The starting design was a 63-residue helical minibinder set against a putative low-complexity protein from Allocoleopsis franciscana. All structures and binding outcomes here were computed, and none has been checked by experiment.

Target: MSKTNLSGADLSKANLSQADLTMADLWGMNLSEADLTGANLAGANLWGANLAGANLSEANLSGANLEEADLTGATLKGIDLSTVDLTRASLGGAIMPDGTIYNEKNPSLNQLPTPETQ

Starting binder: SKEEEKQLRIYVKYLVYQYFGDADDEELIDSILEEAINDPEFEYVEEKDDFVSLVEKIIKKRQ

Predicted complex (target, then binder):
Amino acid sequence: MSKTNLSGADLSKANLSQADLTMADLWGMNLSEADLTGANLAGANLWGANLAGANLSEANLSGANLEEADLTGATLKGIDLSTVDLTRASLGGAIMPDGTIYNEKNPSLNQLPTPETQ
Amino acid sequence: SKEEEKQLRIYVKYLVYQYFGDADDEELIDSILEEAINDPEFEYVEEKDDFVSLVEKIIKKRQ
């Protein structure tokens, strides 16, 4: 029997701009390169989600759980990350809320909650 | 495939975190993943929720 997509729902490159995804259970899902511009992800569970290269510009991530998420190369312009759990998230090459590129060598320069060290 | 196994590992890691509170125990995660993939019920896993249920049974057995 073929196991067709146990890797999770594949929403890569999906157009989810302006989508209402409040409180959505999206943990572990593949959202790489998805268009999430202006989407409402308040309270969403994005633990371990693949958001590599995704466009999250102007999205609402209030209270979202992005622990272990892959945000490599994602665009986060205009987002308020103050209430977002980014513990152990990957942010290399991401465009941060102020438009700058995430600085992995000196994380304090990114002016956002520091990933929890374990 | 290697890509599928990586994704299944993410599911195991999440569940270990939910039940044990420690997503950094790589040996436990790998042990549970190995047990799940080799479980006879894995043959009947067709989607994410099936795999999650299988892993939860393994975790609860170990607790």

The binder met a patch of target loops, mainly through helices 1 and 4. Its Y11, Y14, K48 and V52 gathered around target W27, while K13 and Y14 lay against target W47. Binder L8 and V45 rested on target L6, and F42 on target K3. Salt bridges joined binder K13 to target E68 and binder D24 to target R88. Each candidate was made by swapping binder residues in the incumbent, the best design up to that point.

## Candidate 1: D24E

With D24E, predicted binding was essentially unchanged. The loop aspartate had paired with target R88 but sat near the like charge of target E68. The longer glutamate escaped E68 and only grazed R88, so relief from repulsion may have offset the lost salt bridge. The incumbent stayed.

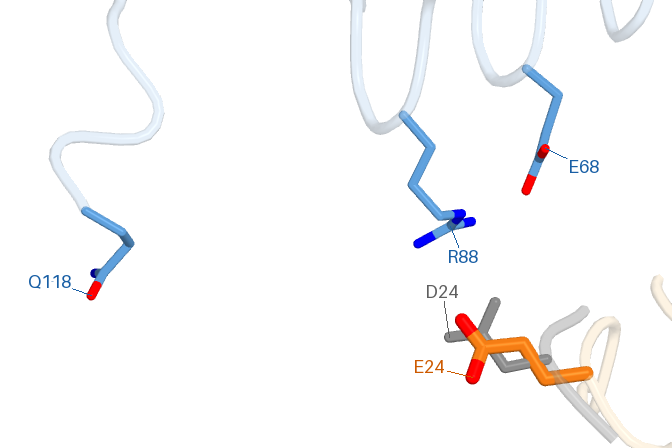
D24E near target E68, R88 and Q118, with the old side chain gray, the new one orange and target residues blue. Each close-up shows one of several predicted models, with close polar atoms joined by dashes; only those that persist from model to model count as bonds in the text.

## Candidate 2: K48V

The K48V candidate underperformed the incumbent in prediction. In helix 4, the lysine had lain against target W27 and hydrogen-bonded to its backbone. Valine is short and has no side-chain donor, which may explain why the variant could not be placed reliably. It was dropped.

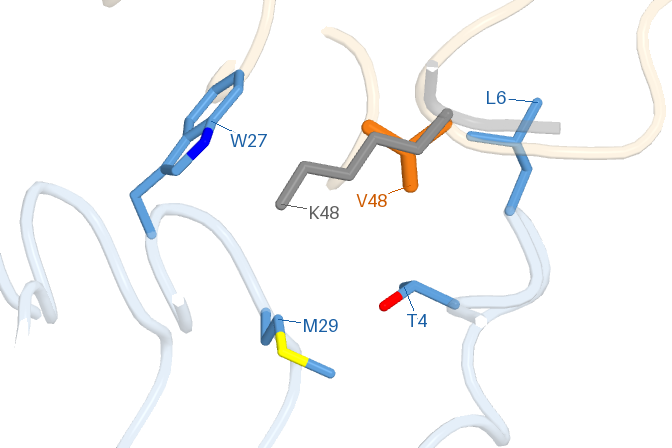
K48V with target T4, L6, W27 and M29.

## Candidate 3: E4K and L15I

Together, E4K and L15I strengthened the predicted interaction. Both lie in helix 1, where E4 had brushed target K3 and L15 had no lasting contact. Neither replacement held a contact, but the pose shifted. Binder Q7 traded its contact with target S7 for a hydrogen bond to the target A9 backbone, Y11 lost its bond to target L6, and D24 moved clear of target E68. The shift may explain the gain, though neither swap can be credited alone. Both were carried forward.

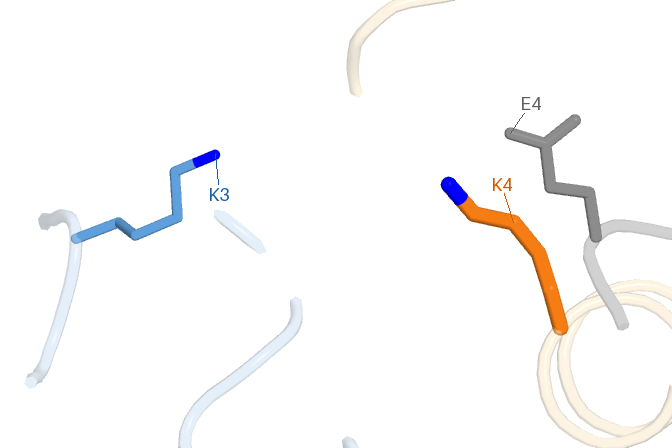
E4K beside target K3.

## Candidate 4: Y11M

The modelled interaction gained strength with Y11M. The helix 1 tyrosine had covered target W27 and G28, and methionine kept the W27 contact. Elsewhere, binder K4 bonded to the backbone of target N5, binder E46 formed a main-chain hydrogen bond with target L6, and K48 reached target A9. A slimmer, flexible side chain probably let the surfaces settle together. This became the incumbent.

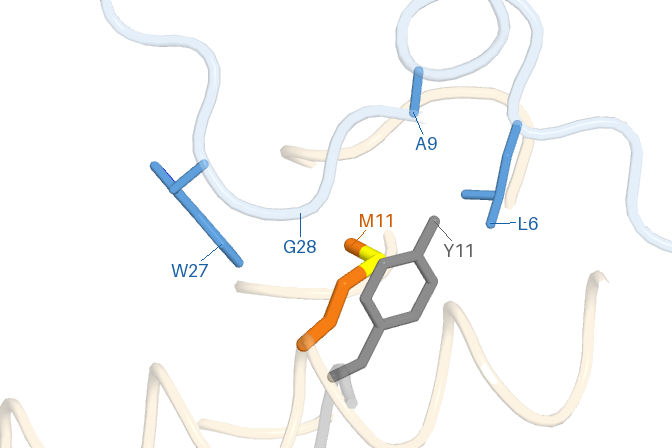
Y11M among target L6, A9, W27 and G28.

## Candidate 5: V45I

With V45I in place, the binder was expected to bind as before. The loop valine had skimmed target T4, N5 and L6, and isoleucine skimmed N5 and L6, so the extra carbon apparently found little to fill. Several contacts disappeared, including the salt bridge from binder K6 to target D70, without evident cost. Valine stayed.

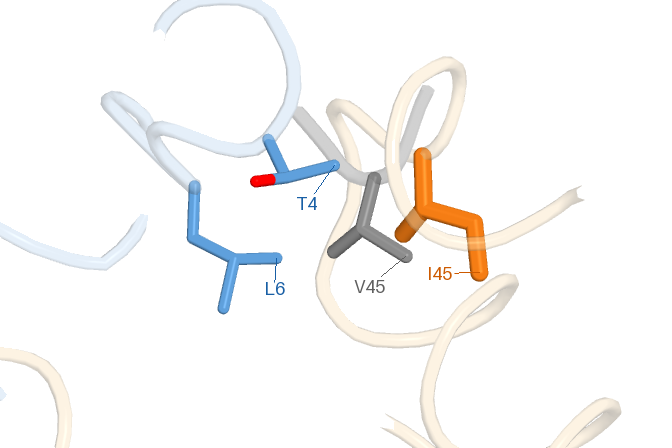
V45I beside target T4 and L6.

## Candidate 6: V52I

V52I seemed to hurt predicted binding badly. The helix 4 valine had sat against target W27, and with isoleucine no dependable pose emerged. Since the swap adds just one carbon, the space beside the tryptophan was probably already full. It was discarded.

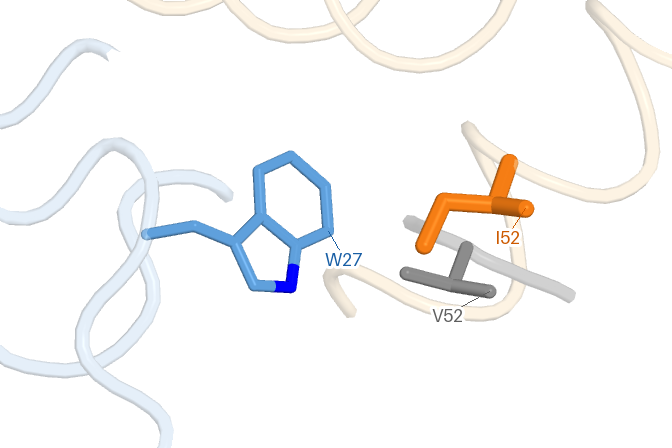
V52I next to target W27.

## Candidate 7: K48A

For K48A, the prediction was much weaker binding. Lysine had been touching target A9 and W27 and donating a hydrogen bond to the W27 backbone, and the alanine variant had no well-defined placement. Together with K48V, this suggested a need for lysine's long stem, its charged tip, or both. Lysine was retained.

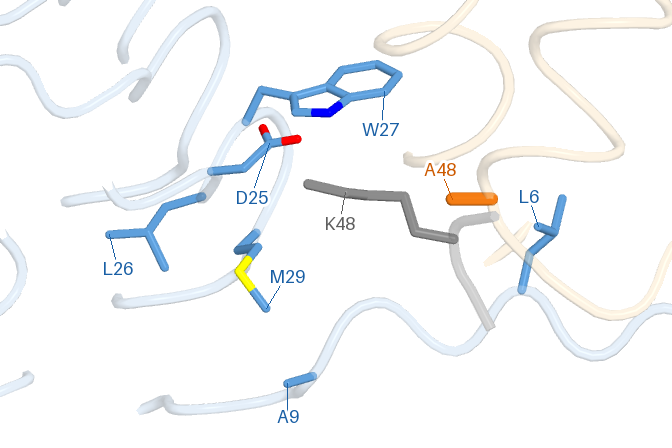
K48A with target L6, A9, D25, L26, W27 and M29.

## Candidate 8: E5L

The E5L candidate performed like the incumbent in the model. Neither glutamate nor leucine at this helix 1 position held a target contact, so the added hydrophobic surface presumably had no partner. The swap was not kept.

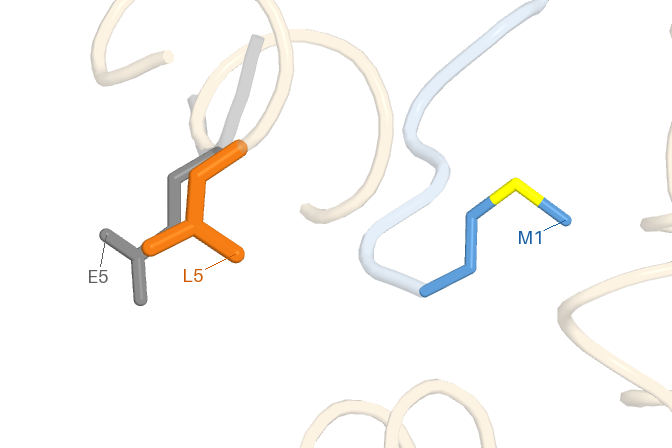
E5L near target M1.

## Candidate 9: F42L

F42L strengthened the computed interaction. The helix 3 phenylalanine had leaned on target M1 and T4, whereas leucine made no persistent contact. Meanwhile, binder I15 reached target W27, K48 bonded to the backbone of target D25, and the main-chain bond from E46 moved from target L6 to G8. Removing the ring may have allowed better seating around W27. The swap was carried forward.

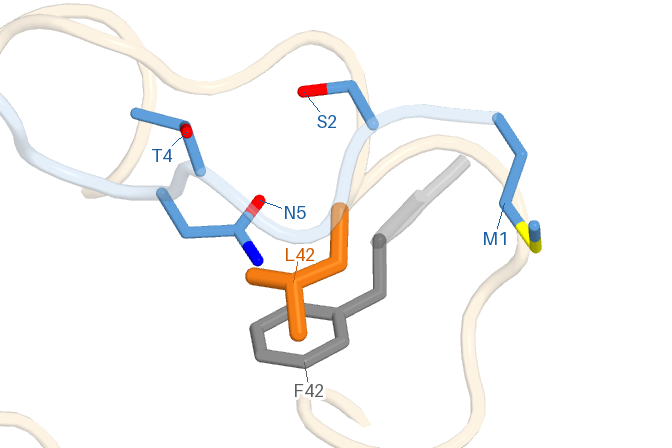
F42L near target M1, S2, T4 and N5.

## Candidate 10: E43F

The E43F variant lost predicted strength against the incumbent. Neither residue at this helix 3 position engaged the target steadily, yet binder K4 and E46 lost their hydrogen bonds to the backbone of target N5 and S7, respectively. The ring may have disturbed the seating indirectly. Glutamate stayed.

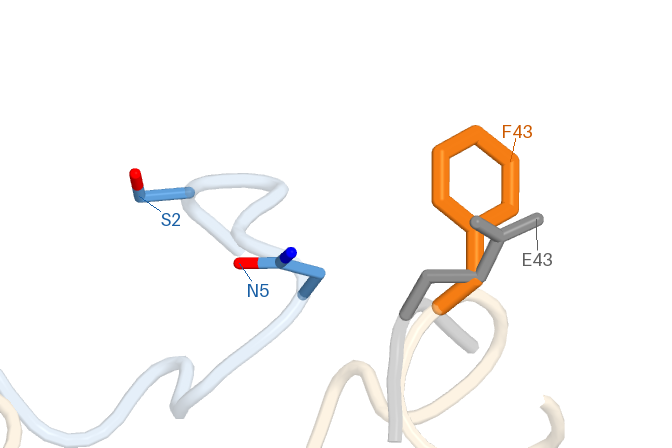
E43F near target S2 and N5.

## Candidate 11: D50E and F51L

Given D50E and F51L, the binder was predicted to hold the target more tightly. In helix 4, position 50 stayed off the target, but L51 met target L6, which the phenylalanine had not steadily done. Binder M11 also gained target G28, while K48 left target A9. The leucine pairing is a plausible cause, although the swaps were not tested separately. Both entered the incumbent.

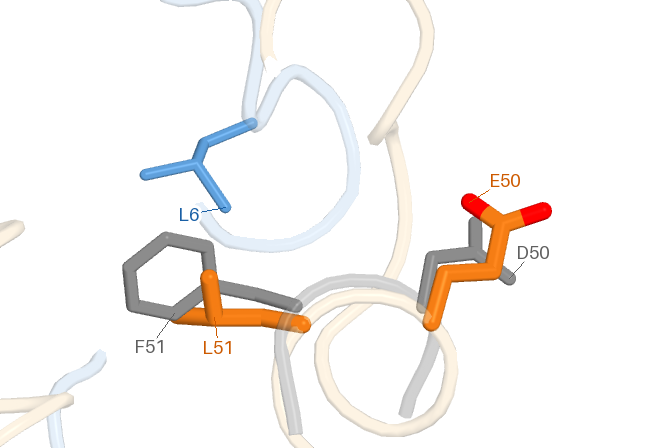
F51L and D50E with target L6.

## Candidate 12: Q7R and I10A

Combining Q7R and I10A appeared to damage predicted binding severely. In helix 1, Q7 had hydrogen-bonded to the backbone of target A9 and G28, and I10 had covered target W47 and G48. The variant's position was left uncertain. Arginine may be too long for those bonds and alanine too small for that surface, and either could be responsible. Both were rejected.

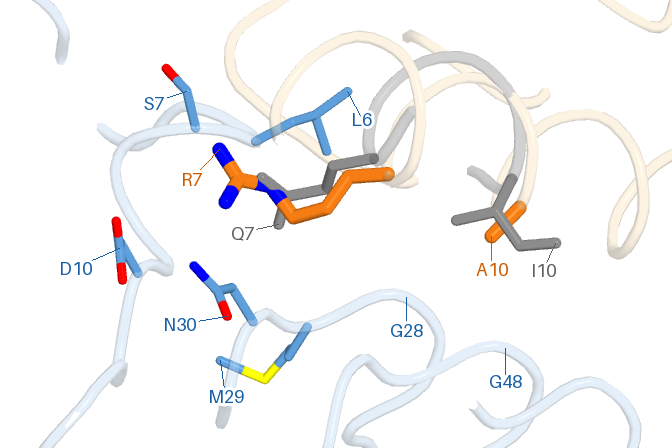
Q7R and I10A with target residues including S7, G28, N30 and G48.

## Candidate 13: I10V

I10V left predicted binding about level. Valine preserved the contacts with target W47 and G48, and binder Y17 joined in on W47, while E46 lost its main-chain bond to target S7. A slightly smaller branched side chain apparently sufficed, but the incumbent kept isoleucine.

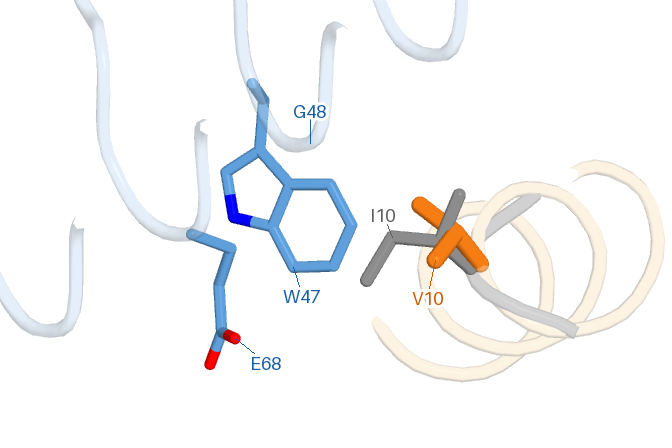
I10V beside target W47, G48 and E68.

## Candidate 14: E5A and L8F

The candidate with E5A and L8F fell short of the incumbent in prediction. Binder E5 by now touched target M1, and alanine did not. Nearby in helix 1, L8 had grazed target T4 and L6, while phenylalanine pressed on T4. Binder K4 lost its bond to target N5, and both M11 and the V45 backbone lost hold of target L6. The ring may have wedged the surfaces apart, though its effect was not isolated. Neither swap was kept.

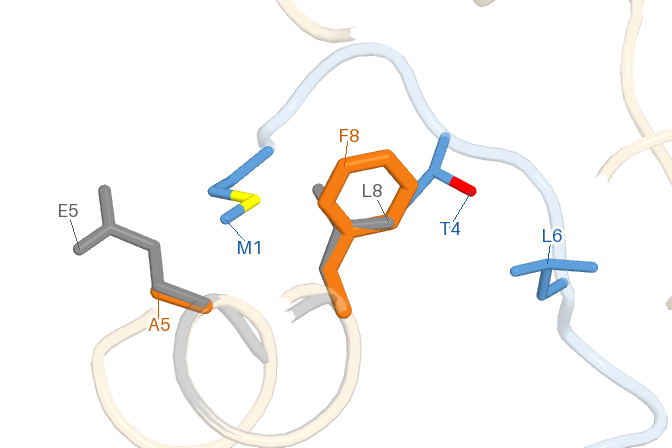
L8F and E5A with target M1, T4 and L6.

## Candidate 15: L42Y and E50D

L42Y with E50D greatly weakened the modelled interaction. Leucine had only brushed target T4, whereas tyrosine lay against target K3 and T4; position 50 again made no contact. Binder V45 gained side-chain contact with target L6, but helix 1 lost its links to target M1, N5 and A9. This fits the earlier hint that a ring at 42 impairs seating, although E50D may have contributed. The incumbent stood.

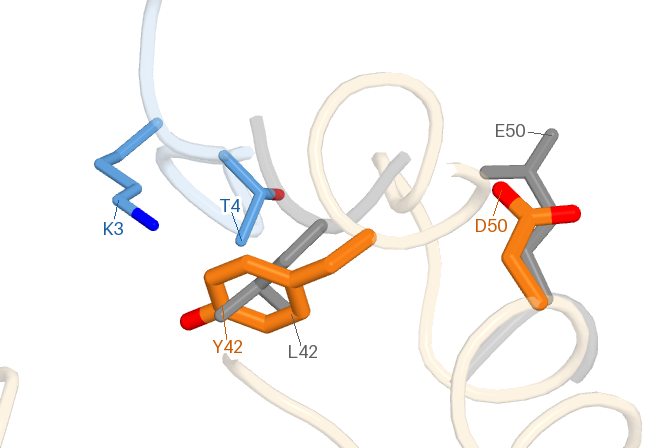
L42Y and E50D with target K3 and T4.

## Candidate 16: K6E and L8Q

With K6E and L8Q, the interaction lost much of its predicted strength. In helix 1, K6 had formed a salt bridge with target D70, and L8 had lightly touched target T4 and L6. No reliable pose remained. Glutamate could repel D70, and polar glutamine may suit the leucine neighbor poorly, but the effects could not be separated. Both were discarded.

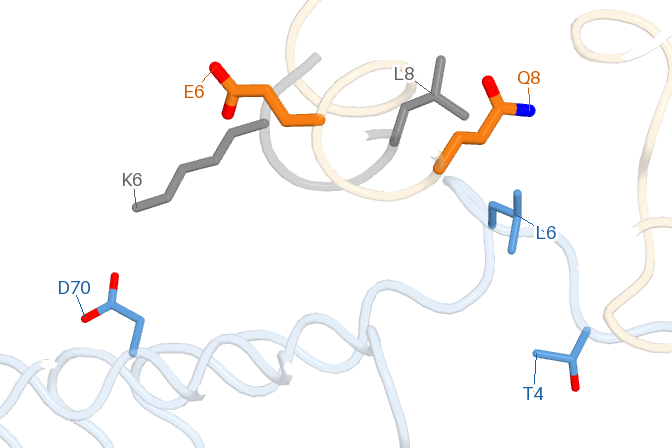
L8Q and K6E with target T4, L6 and D70.

## Candidate 17: E5K and V45T

Carrying E5K and V45T, the binder was expected to bind far more loosely. Binder E5 had touched target M1, and the V45 main chain had hydrogen-bonded to target L6. The variant could not be positioned with confidence. Threonine could still make that backbone bond, so the contacts offer no clear explanation. Neither swap was adopted.

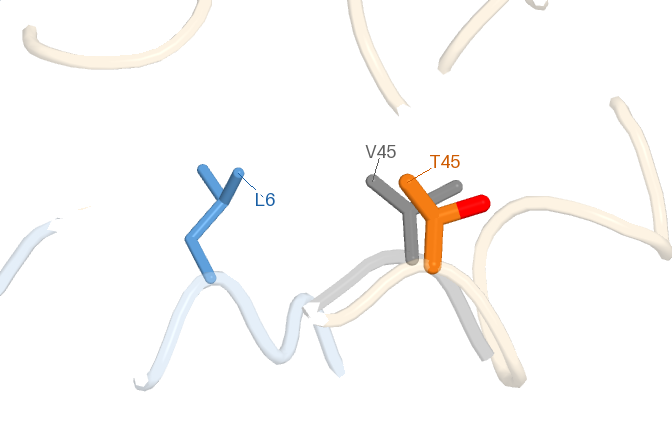
V45T beside target L6, with the variant laid onto the earlier design's pose.

## The resulting design

Candidate 11 was the best overall, carrying E4K, Y11M, L15I, F42L, D50E and F51L. Its predicted binding was far better than the starting design's, and its interface was modelled with confidence.

Final binder: SKEKEKQLRIMVKYIVYQYFGDADDEELIDSILEEAINDPELEYVEEKDELVSLVEKIIKKRQ

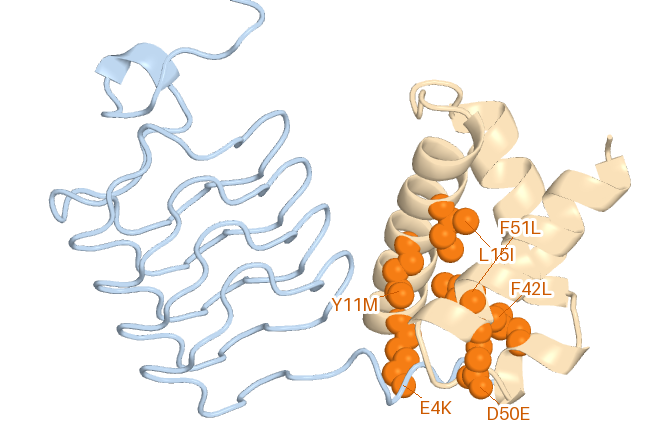
The final complex, with the target pale blue, the binder pale orange and side chains that differ from the start as orange spheres.

The predictions favored a close hydrophobic fit around target W27, supplied by binder M11, Y14, I15, K48 and V52. Methionine was preferred to tyrosine at 11, and valine to isoleucine at 52. Position 48 favored lysine, which can both lie along the tryptophan and bond to the nearby backbone. Target W47 was covered by binder K13, Y14 and a branched residue at 10, either isoleucine or valine, while target L6 was met by M11 and L51.

Around these patches, the favored design bonded to the target's exposed loop backbone through K4, Q7 and the main chain of V45 and E46. Binder lysines at 6 and 13 faced target D70 and E68. Several of these positions were changed only in pairs or not at all, so their individual needs remain uncertain.

The predictions argue against shortening K48, enlarging V52, or placing aromatic rings at binder positions 42 and 43 and possibly 8. Near the target's N-terminus, they favored modest side chains that appeared to leave room for backbone hydrogen bonds.